Reading the interface of a minibinder against YjhB

The target is the NUDIX-family ADP-ribose pyrophosphatase YjhB from Actinomycetospora: MFSTHAAGGVVVDPRGHVVVVSQRSRTWSLPKGHVEDGESVLGAARREIHEECGLADLDLVQELGSFSRMAVRRGLPEYKTITLFLFRSPTAPLAPLDPANPEARWVPAAEVPDLLSHPADGRFFREQALPLIGGAAR

The starting design is an 85-residue minibinder: VDADIAELEAFLDSDEFAQADFGDGSFRISRAFQLLARLADRLGNSGLYRAVRQLIREFQENPGQFNRQQVRDFFESLLFQIRQQ

Backbone model:
């Protein structure tokens, strides 16, 4: 079974809103993508947030940790480990740069656990990110 | 279909699952995957069906490669994809 490593982030603005992304409004997730050869995990997170959301002015607060879930790609199982960081960002218009991932939205943090489509993503956000966002939203 | 989903969810919450030793190729775990494969087939999701069949093969060939959390992650993700159908 293939194993892959993805990196991304929980990006919080001063309103306590968090960026979420979607493919054609069918599933919602946190901005993340594959960690490339020779790329740091944090570097991958910043790059993927920029590509999927158009955000570059990110202040790192901390690493949130990692979790794993399975994906199915072209009839093959893939075990994906996802590392997420907590960032602060100014409120800014979102500009997804990749036409394959055309949507990004600012969403109140309290709504995010139930909005994220995969239950593992929602659980990680609720347990590891949401408690910190009340302090980070100042 | 809903009764089958409920059976799988009950299995994931069961003492049998919580106490299973996946290193010795638990027969019950393999049968749970086979139920998932039948669900995917009945729903016409050939990509999901093939992925589950691959997991059954890998579990049978090297049961020690997976721990309990990985198996839970597999079932959670597969049920999620079934519910998206």
């Amino acid at each position: 079974m293939f194993s892959t490593h993805a990196a991304g982030g929980v990006v919080v603005d001063p309103r306590g809103h968090v960026v979420v992304v979607s493919q054609r409004s069918r599933t919602w997730s946190l901005p993340k993508g594959h960690v490339e050869d020779g790329e740091s995990v944090l570097g991958a997170a910043r790059r993927e947030i920029h590509e999927e959301c158009g955000l570059a002015d990110l202040d790192l607060v901390q690493e949130l940790g990692s979790f794993s879930r399975m994906a199915v790609r072209r009839g093959l199982p893939e075990y994906k480990t996802i590392t997420l960081f907590l960032f602060r960002s100014p409120t800014a218009p979102l500009a997804p740069l990749d036409p394959a991932n055309p949507e990004a939205r600012w969403v109140p943090a309290a709504e995010v656990p139930d909005l994220l489509s995969h239950p593992a993503d929602g659980r990680f956000f609720r347990e590891q990110a949401l408690p910190l966002i009340g302090g980070a939203a100042r | 279909v809903d009764a089958d989903i409920a059976e799988l969810e009950a299995f994931l919450d069961s003492d049998e699952f919580a106490q299973a030793d996946f290193g010795d190729g638990s027969f019950r775990i393999s049968r749970a995957f086979q139920l998932l494969a039948r669900l995917a087939d009945r729903l016409g999701n050939s990509g999901l069906y093939r992925a589950v069949r691959q997991l059954i093969r890998e579990f049978q060939e090297n049961p020690g490669q997976f721990n309990r959390q990985q198996v839970r992650d597999f079932f959670e993700s597969l049920l999620f994809q079934i519910r998206q159908q």

The site spans the target's strand residues Met70, Val72, Pro77 and Tyr79, the nearby Met1 and Gly75, and a loop and helix running from Ser117 to Arg123. The binder faces it with helices 3 and 4. Each variant mutates the reference, the best binder so far, and is compared with it. All structures and outcomes here come from modelling, and none has been checked by experiment.

What happens when phenylalanine 66 goes to methionine and glutamate 76 to alanine? Predicted affinity is far lower, with no reliable bound structure. In the reference, Phe66 rests on the target's Met1, while Glu76 lies against its Pro119 and forms a salt bridge with its Arg123. Alanine cannot pair with that charge, though either mutation could be responsible.

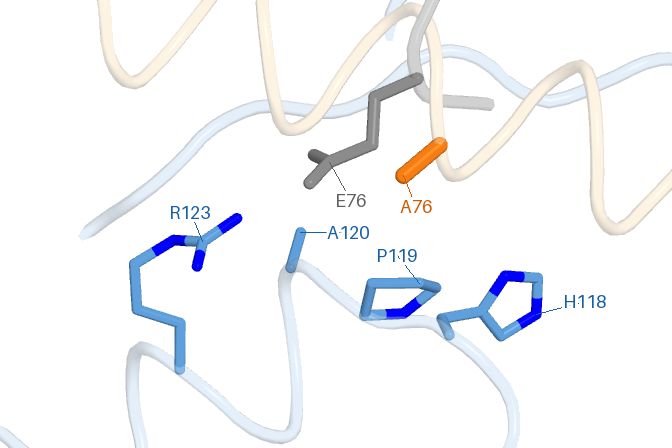
Glutamate 76 to alanine near the target's Pro119 and Arg123, with the old side chain gray, the new one orange and target residues blue. In every panel, a dashed line is a polar contact in that particular model; the text goes by what most predictions agree on, which may be fewer bonds.

What about isoleucine 56 to tyrosine, in helix 3? It is predicted to be beneficial, and the variant becomes the reference. Neither side chain makes lasting contact with the target, so the interface offers no explanation.

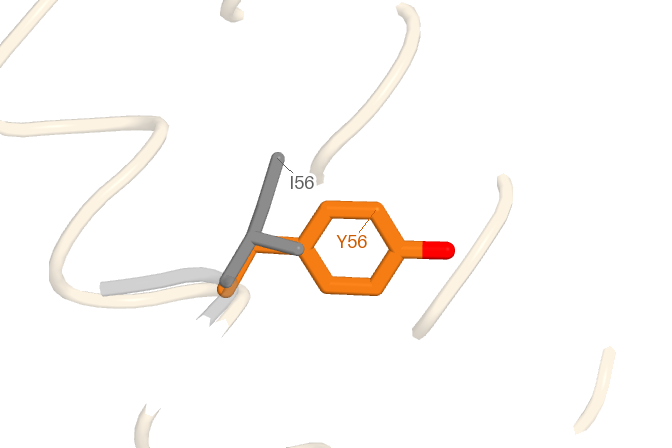
Isoleucine 56 to tyrosine, with no target residue close enough to draw.

How does the binder respond to glutamine 54 to valine, leucine 55 to tyrosine, serine 77 to proline and leucine 78 to valine? It is predicted to bind far worse and has no dependable pose. Gln54 and Leu55 normally cover the target's Pro77, and Leu78 meets its Met70. Ser77 hydrogen-bonds to the target's Met70 backbone and His118. Proline lacks that hydroxyl and disrupts helices, making it one plausible culprit.

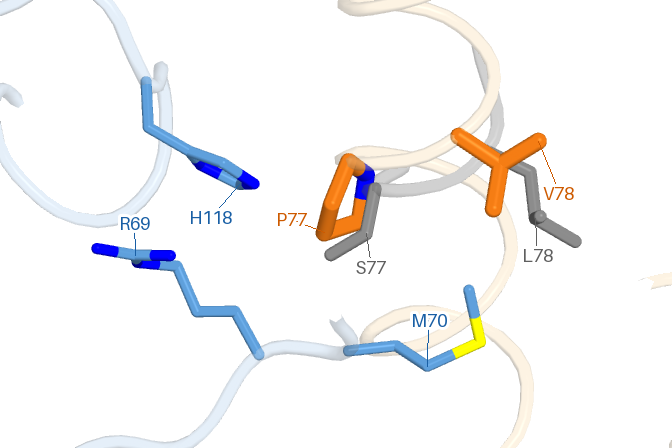
Serine 77 to proline and leucine 78 to valine, laid onto the earlier pose near the target's Met70 and His118.

What follows from glycine 47 to alanine, arginine 50 to leucine, phenylalanine 66 to leucine and phenylalanine 74 to tyrosine? The set is predicted to be strongly deleterious, leaving the binding mode unresolved. The first three positions only graze the target, whereas Phe74 sits against its Met1, Met70 and Tyr79. An added hydroxyl may suit that greasy patch poorly, but it is not tested alone.

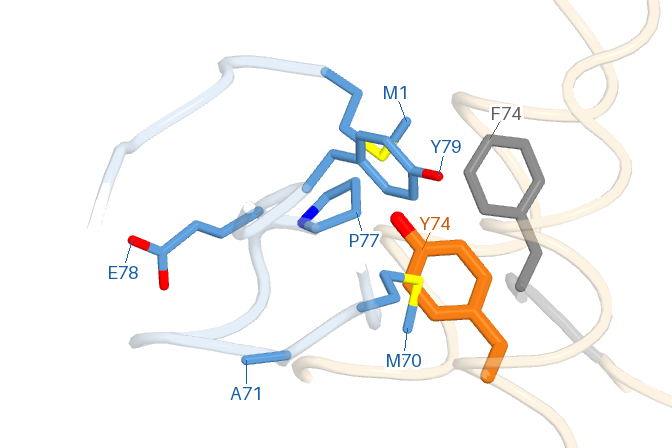
Phenylalanine 74 to tyrosine, laid onto the earlier pose near the target's Met1, Met70 and Tyr79.

And serine 77 to isoleucine by itself? Predicted affinity falls sharply, and the binder cannot be placed with confidence. Isoleucine's branched hydrocarbon cannot make serine's hydrogen bonds to the target's Met70 backbone and His118. The position appears to need something small and polar.

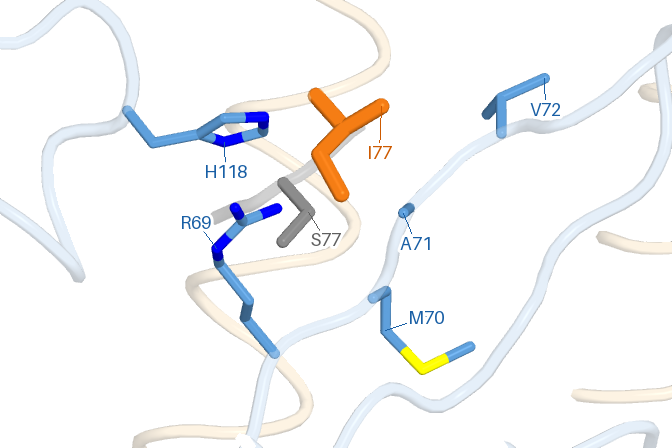
Serine 77 to isoleucine beside the target's Met70 and His118.

What do phenylalanine 80 to threonine and glutamine 81 to valine do? The variant is predicted to bind much worse, with no credible complex. Phe80 spreads across the target's Ser117, His118 and Pro119, and Gln81 reaches its Val72. Both replacements are shorter and favor helices less, so lost coverage or a weakened helix 4 could be the cause.

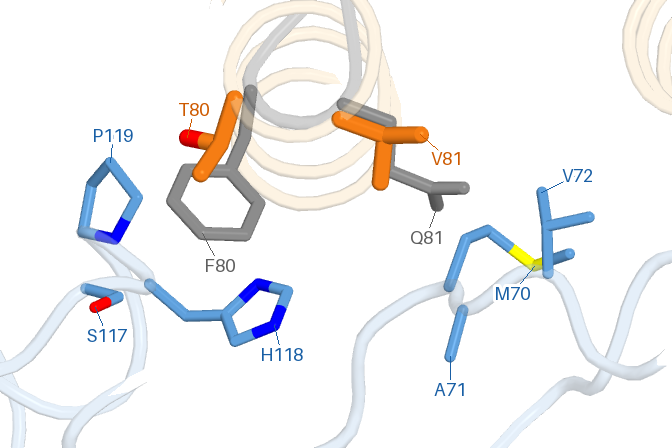
Phenylalanine 80 to threonine and glutamine 81 to valine near the target's Val72, His118 and Pro119.

How do glycine 47 to aspartate and asparagine 67 to serine fare? Predicted affinity is higher, and both are carried forward. Where glycine barely brushes the target, Asp47 settles against its Arg74 and Gly75, and the binder's Arg50 now rests on Gly75 too. A negative charge near an arginine may help. Loop position 67 makes no steady contact before or after, but its share cannot be separated.

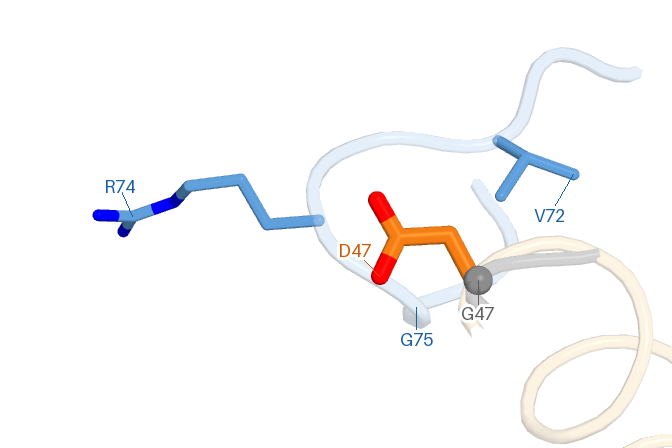
Glycine 47 to aspartate near the target's Arg74 and Gly75.

What comes of aspartate 47 to serine, leucine 48 to methionine, phenylalanine 74 to isoleucine and serine 77 to leucine? Together they are predicted to be highly deleterious, and no convincing pose emerges. They alter the new Asp47 contact, a glancing touch on the target's Val72 and the packing on its Met70. Leucine at 77 also removes the hydroxyl, as isoleucine did, which may be enough.

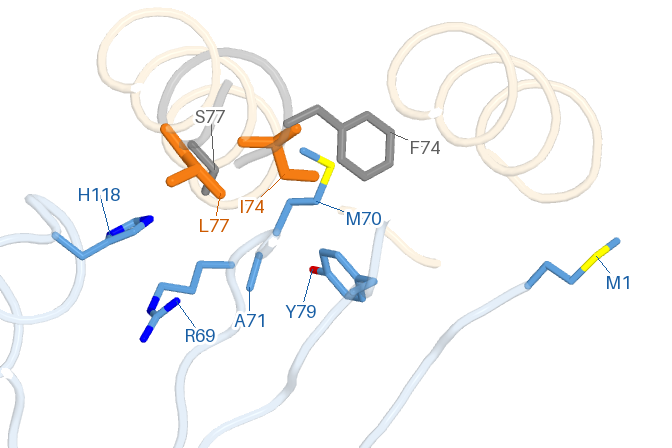
Serine 77 to leucine and phenylalanine 74 to isoleucine near the target's Met70, Tyr79 and His118.

Where does arginine 50 to serine lead? It is predicted to be neutral, so the reference stays. Serine meets the target's Gly75 as arginine does, suggesting that length and positive charge add little here.

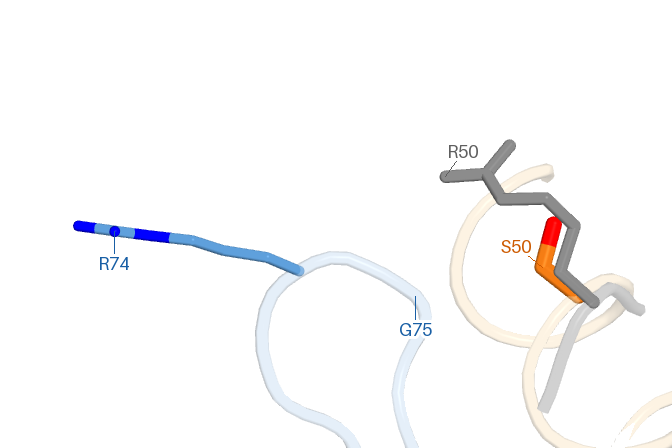
Arginine 50 to serine near the target's Arg74 and Gly75.

What if that mutation joins aspartate 15 to tyrosine, arginine 72 to phenylalanine and phenylalanine 74 to isoleucine? This variant is predicted to bind better and becomes the reference. Ile74 keeps the target's Met1 and Met70 but gives up its Tyr79. Phe72 lightly touches the target's Arg123, and removing a like charge nearby may help. Position 15 stays out of contact, and Ser50 still meets the target's Gly75. Since Ser50 alone is neutral, the gain probably involves the others.

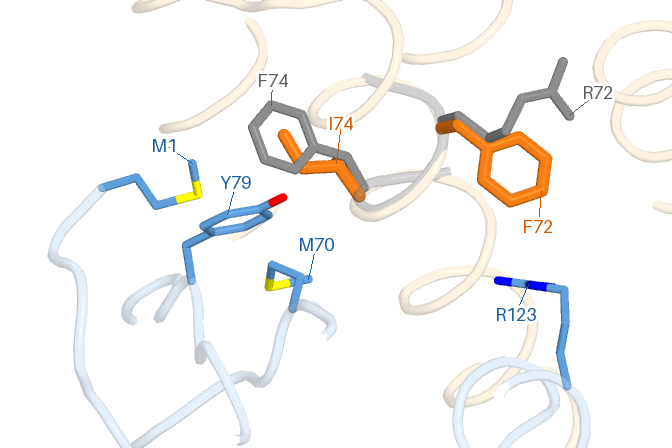
Phenylalanine 74 to isoleucine and arginine 72 to phenylalanine, with the target's Met1, Met70, Tyr79 and Arg123.

What is the effect of glutamate 16 to serine with serine 30 to leucine? Predicted affinity rises, and both are kept. These positions, in a loop and helix 2, have no steady target contact in either form. An effect on the binder's own fold is possible, but the contacts cannot tell us.

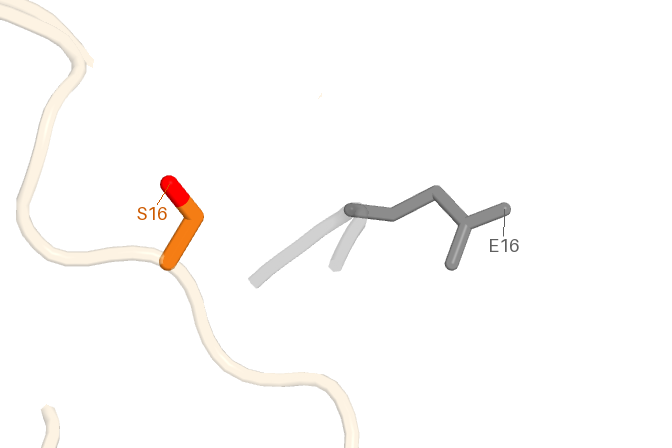
Glutamate 16 to serine, with the old binder laid onto the new pose and no target residue in range.

How about alanine 51 to isoleucine, glutamine 69 to lysine, aspartate 73 to lysine and phenylalanine 80 to tryptophan? The prediction is for far worse binding, without a trustworthy pose. Ala51 nestles against the target's Val72 and Pro77, with a backbone hydrogen bond to its Gly75. Asp73 hydrogen-bonds to the target's Tyr79, which Gln69 only skims. Crowding at 51 or 80, or charge reversal at 73, could each be to blame.

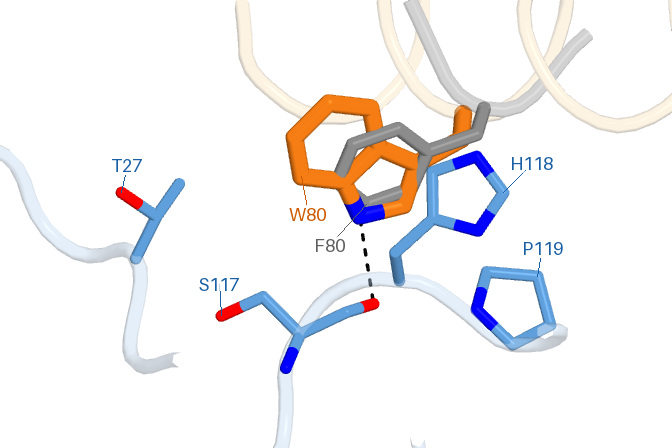
Phenylalanine 80 to tryptophan beside the target's Ser117, His118 and Pro119.

What does glutamine 70 to methionine bring? Predicted affinity is essentially unchanged, and the mutation is not kept. The new side chain retains the target's Tyr79 and also reaches its Met1, so an extra contact need not mean a gain.

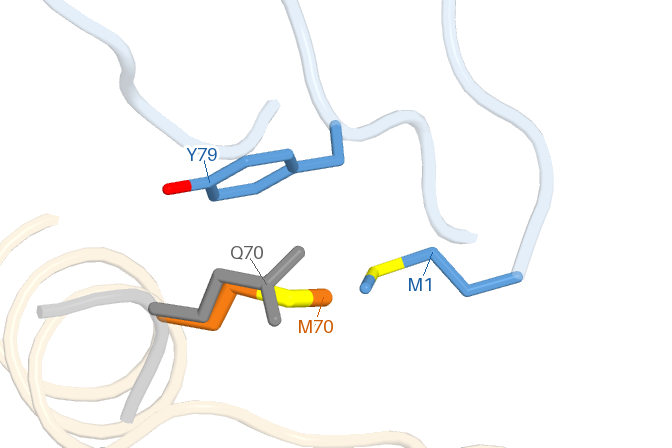
Glutamine 70 to methionine near the target's Met1 and Tyr79.

And phenylalanine 33 to leucine with glutamine 85 to asparagine? The pair is predicted to be deleterious. Neither position, in helix 2 or at the chain's end, holds onto the target before or after. The binder's Leu55 loses the target's Met1 while Glu58 gains packing there, a shift that does not clearly explain the result.

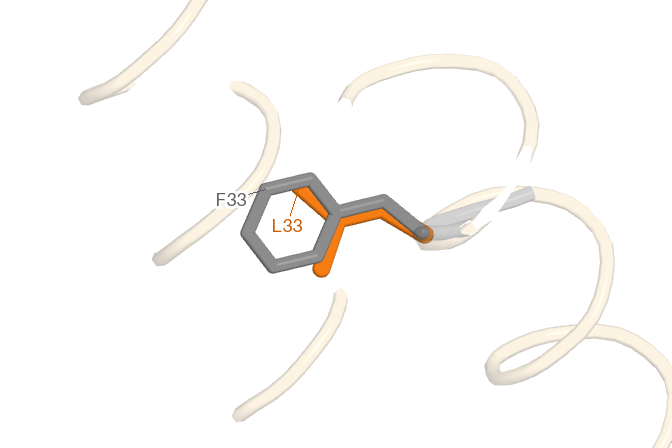
Phenylalanine 33 to leucine, with no target residue near enough to show.

What happens with glutamine 70 to arginine and leucine 78 to tyrosine? Predicted affinity is lower. Arg70 adds the target's Met1, and Tyr78 extends from its Met70 to Val72 and Ala71, hydrogen-bonding to the Ala71 backbone. Ala51 also gains the target's Leu76. However, the binder's Asp73 loses the target's Ser68, Ile74 loses Met1, and Gln81 loses a hydrogen bond to the Met70 backbone. The larger side chains may be nudging helix 4 out of position.

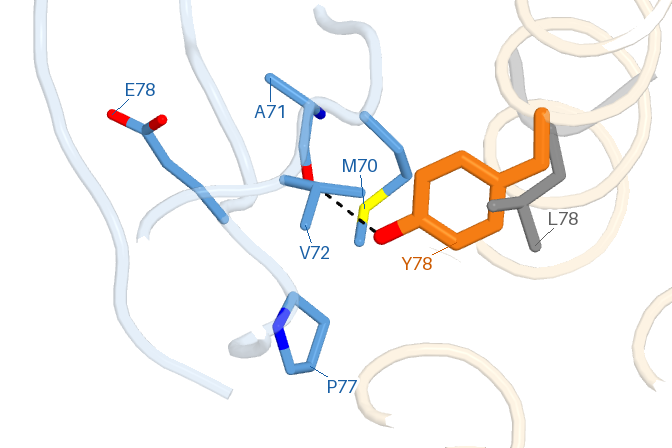
Leucine 78 to tyrosine near the target's Met70, Ala71 and Val72.

How does the design take leucine 55 to phenylalanine, glutamine 70 to glutamate, aspartate 73 to tyrosine and glutamine 81 to tryptophan? It is predicted to bind much worse, and its placement becomes uncertain. Aromatic rings replace Leu55, which lies on the target's Met1 and Pro77, and the hydrogen-bonding Asp73 and Gln81, while a charge replaces Gln70 beside the target's Tyr79. Excess bulk and lost hydrogen bonds are both plausible causes.

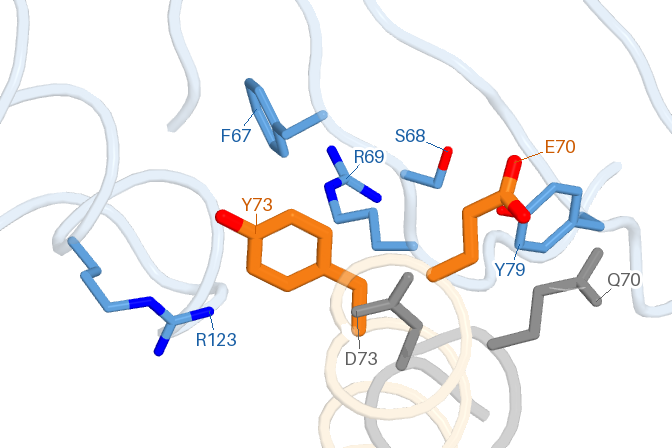
Aspartate 73 to tyrosine and glutamine 70 to glutamate near the target's Ser68 and Tyr79.

What about alanine 51 to glutamine, glutamate 76 to glutamine, phenylalanine 80 to valine and glutamine 84 to lysine? Predicted affinity is far lower, with no well-defined complex. The mutations enlarge closely packed Ala51, remove the charge paired with the target's Arg123 and take the ring off its His118 and Pro119. Gln84 only brushes the target's Thr27 and seems a less likely cause.

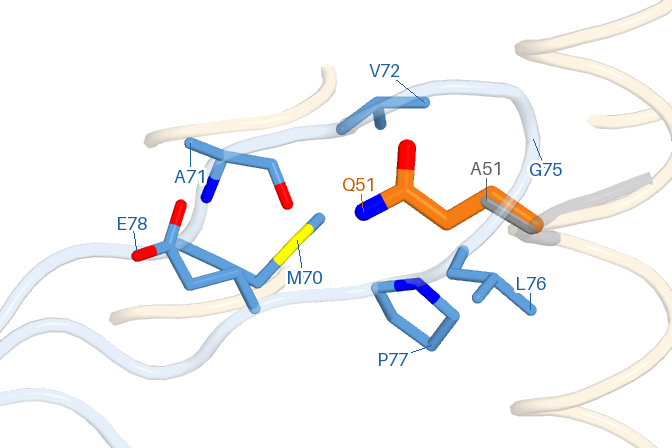
Alanine 51 to glutamine, laid onto the earlier pose near the target's Val72, Gly75 and Pro77.

The best design carries Tyr15, Ser16, Leu30, Asp47, Ser50, Tyr56, Ser67, Phe72 and Ile74. It has a confidently modelled interface and is predicted to bind far better than the start: VDADIAELEAFLDSYSFAQADFGDGSFRILRAFQLLARLADRLGNSDLYSAVRQLYREFQENPGQFSRQQVFDIFESLLFQIRQQ

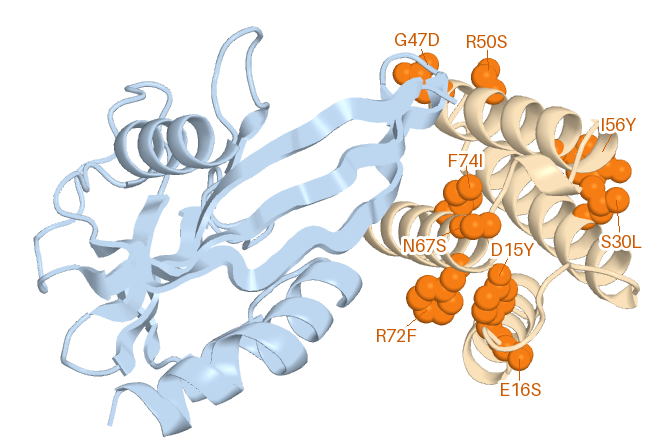
The final complex, with the target pale blue, the binder pale orange and side chains that differ from the start as orange spheres.

On helix 4, the predictions most clearly favor a small, polar serine at binder position 77, bonded to the target's Met70 backbone and His118. Around it they favor hydrophobic Ile74 and Leu78 on the target's Met70, Phe80 over its His118 and Pro119, acidic Asp73 and Glu76 facing its Tyr79 and Arg123, and Gln81 bonded to its Met70 backbone. On helix 3, they favor Asp47 by the target's Arg74 and Gly75, with a small Ala51 and with Leu55 against its Pro77. Evidence for these surrounding positions comes from combined mutations and is less certain.

Positions 50 and 70 allow some variation, and mutations away from the interface are worth exploring. The predictions argue against hydrophobic replacements at 77 and, more tentatively, against added bulk at 51, 55 or 78, losing the acids at 73 and 76, or exchanging the ring at 80.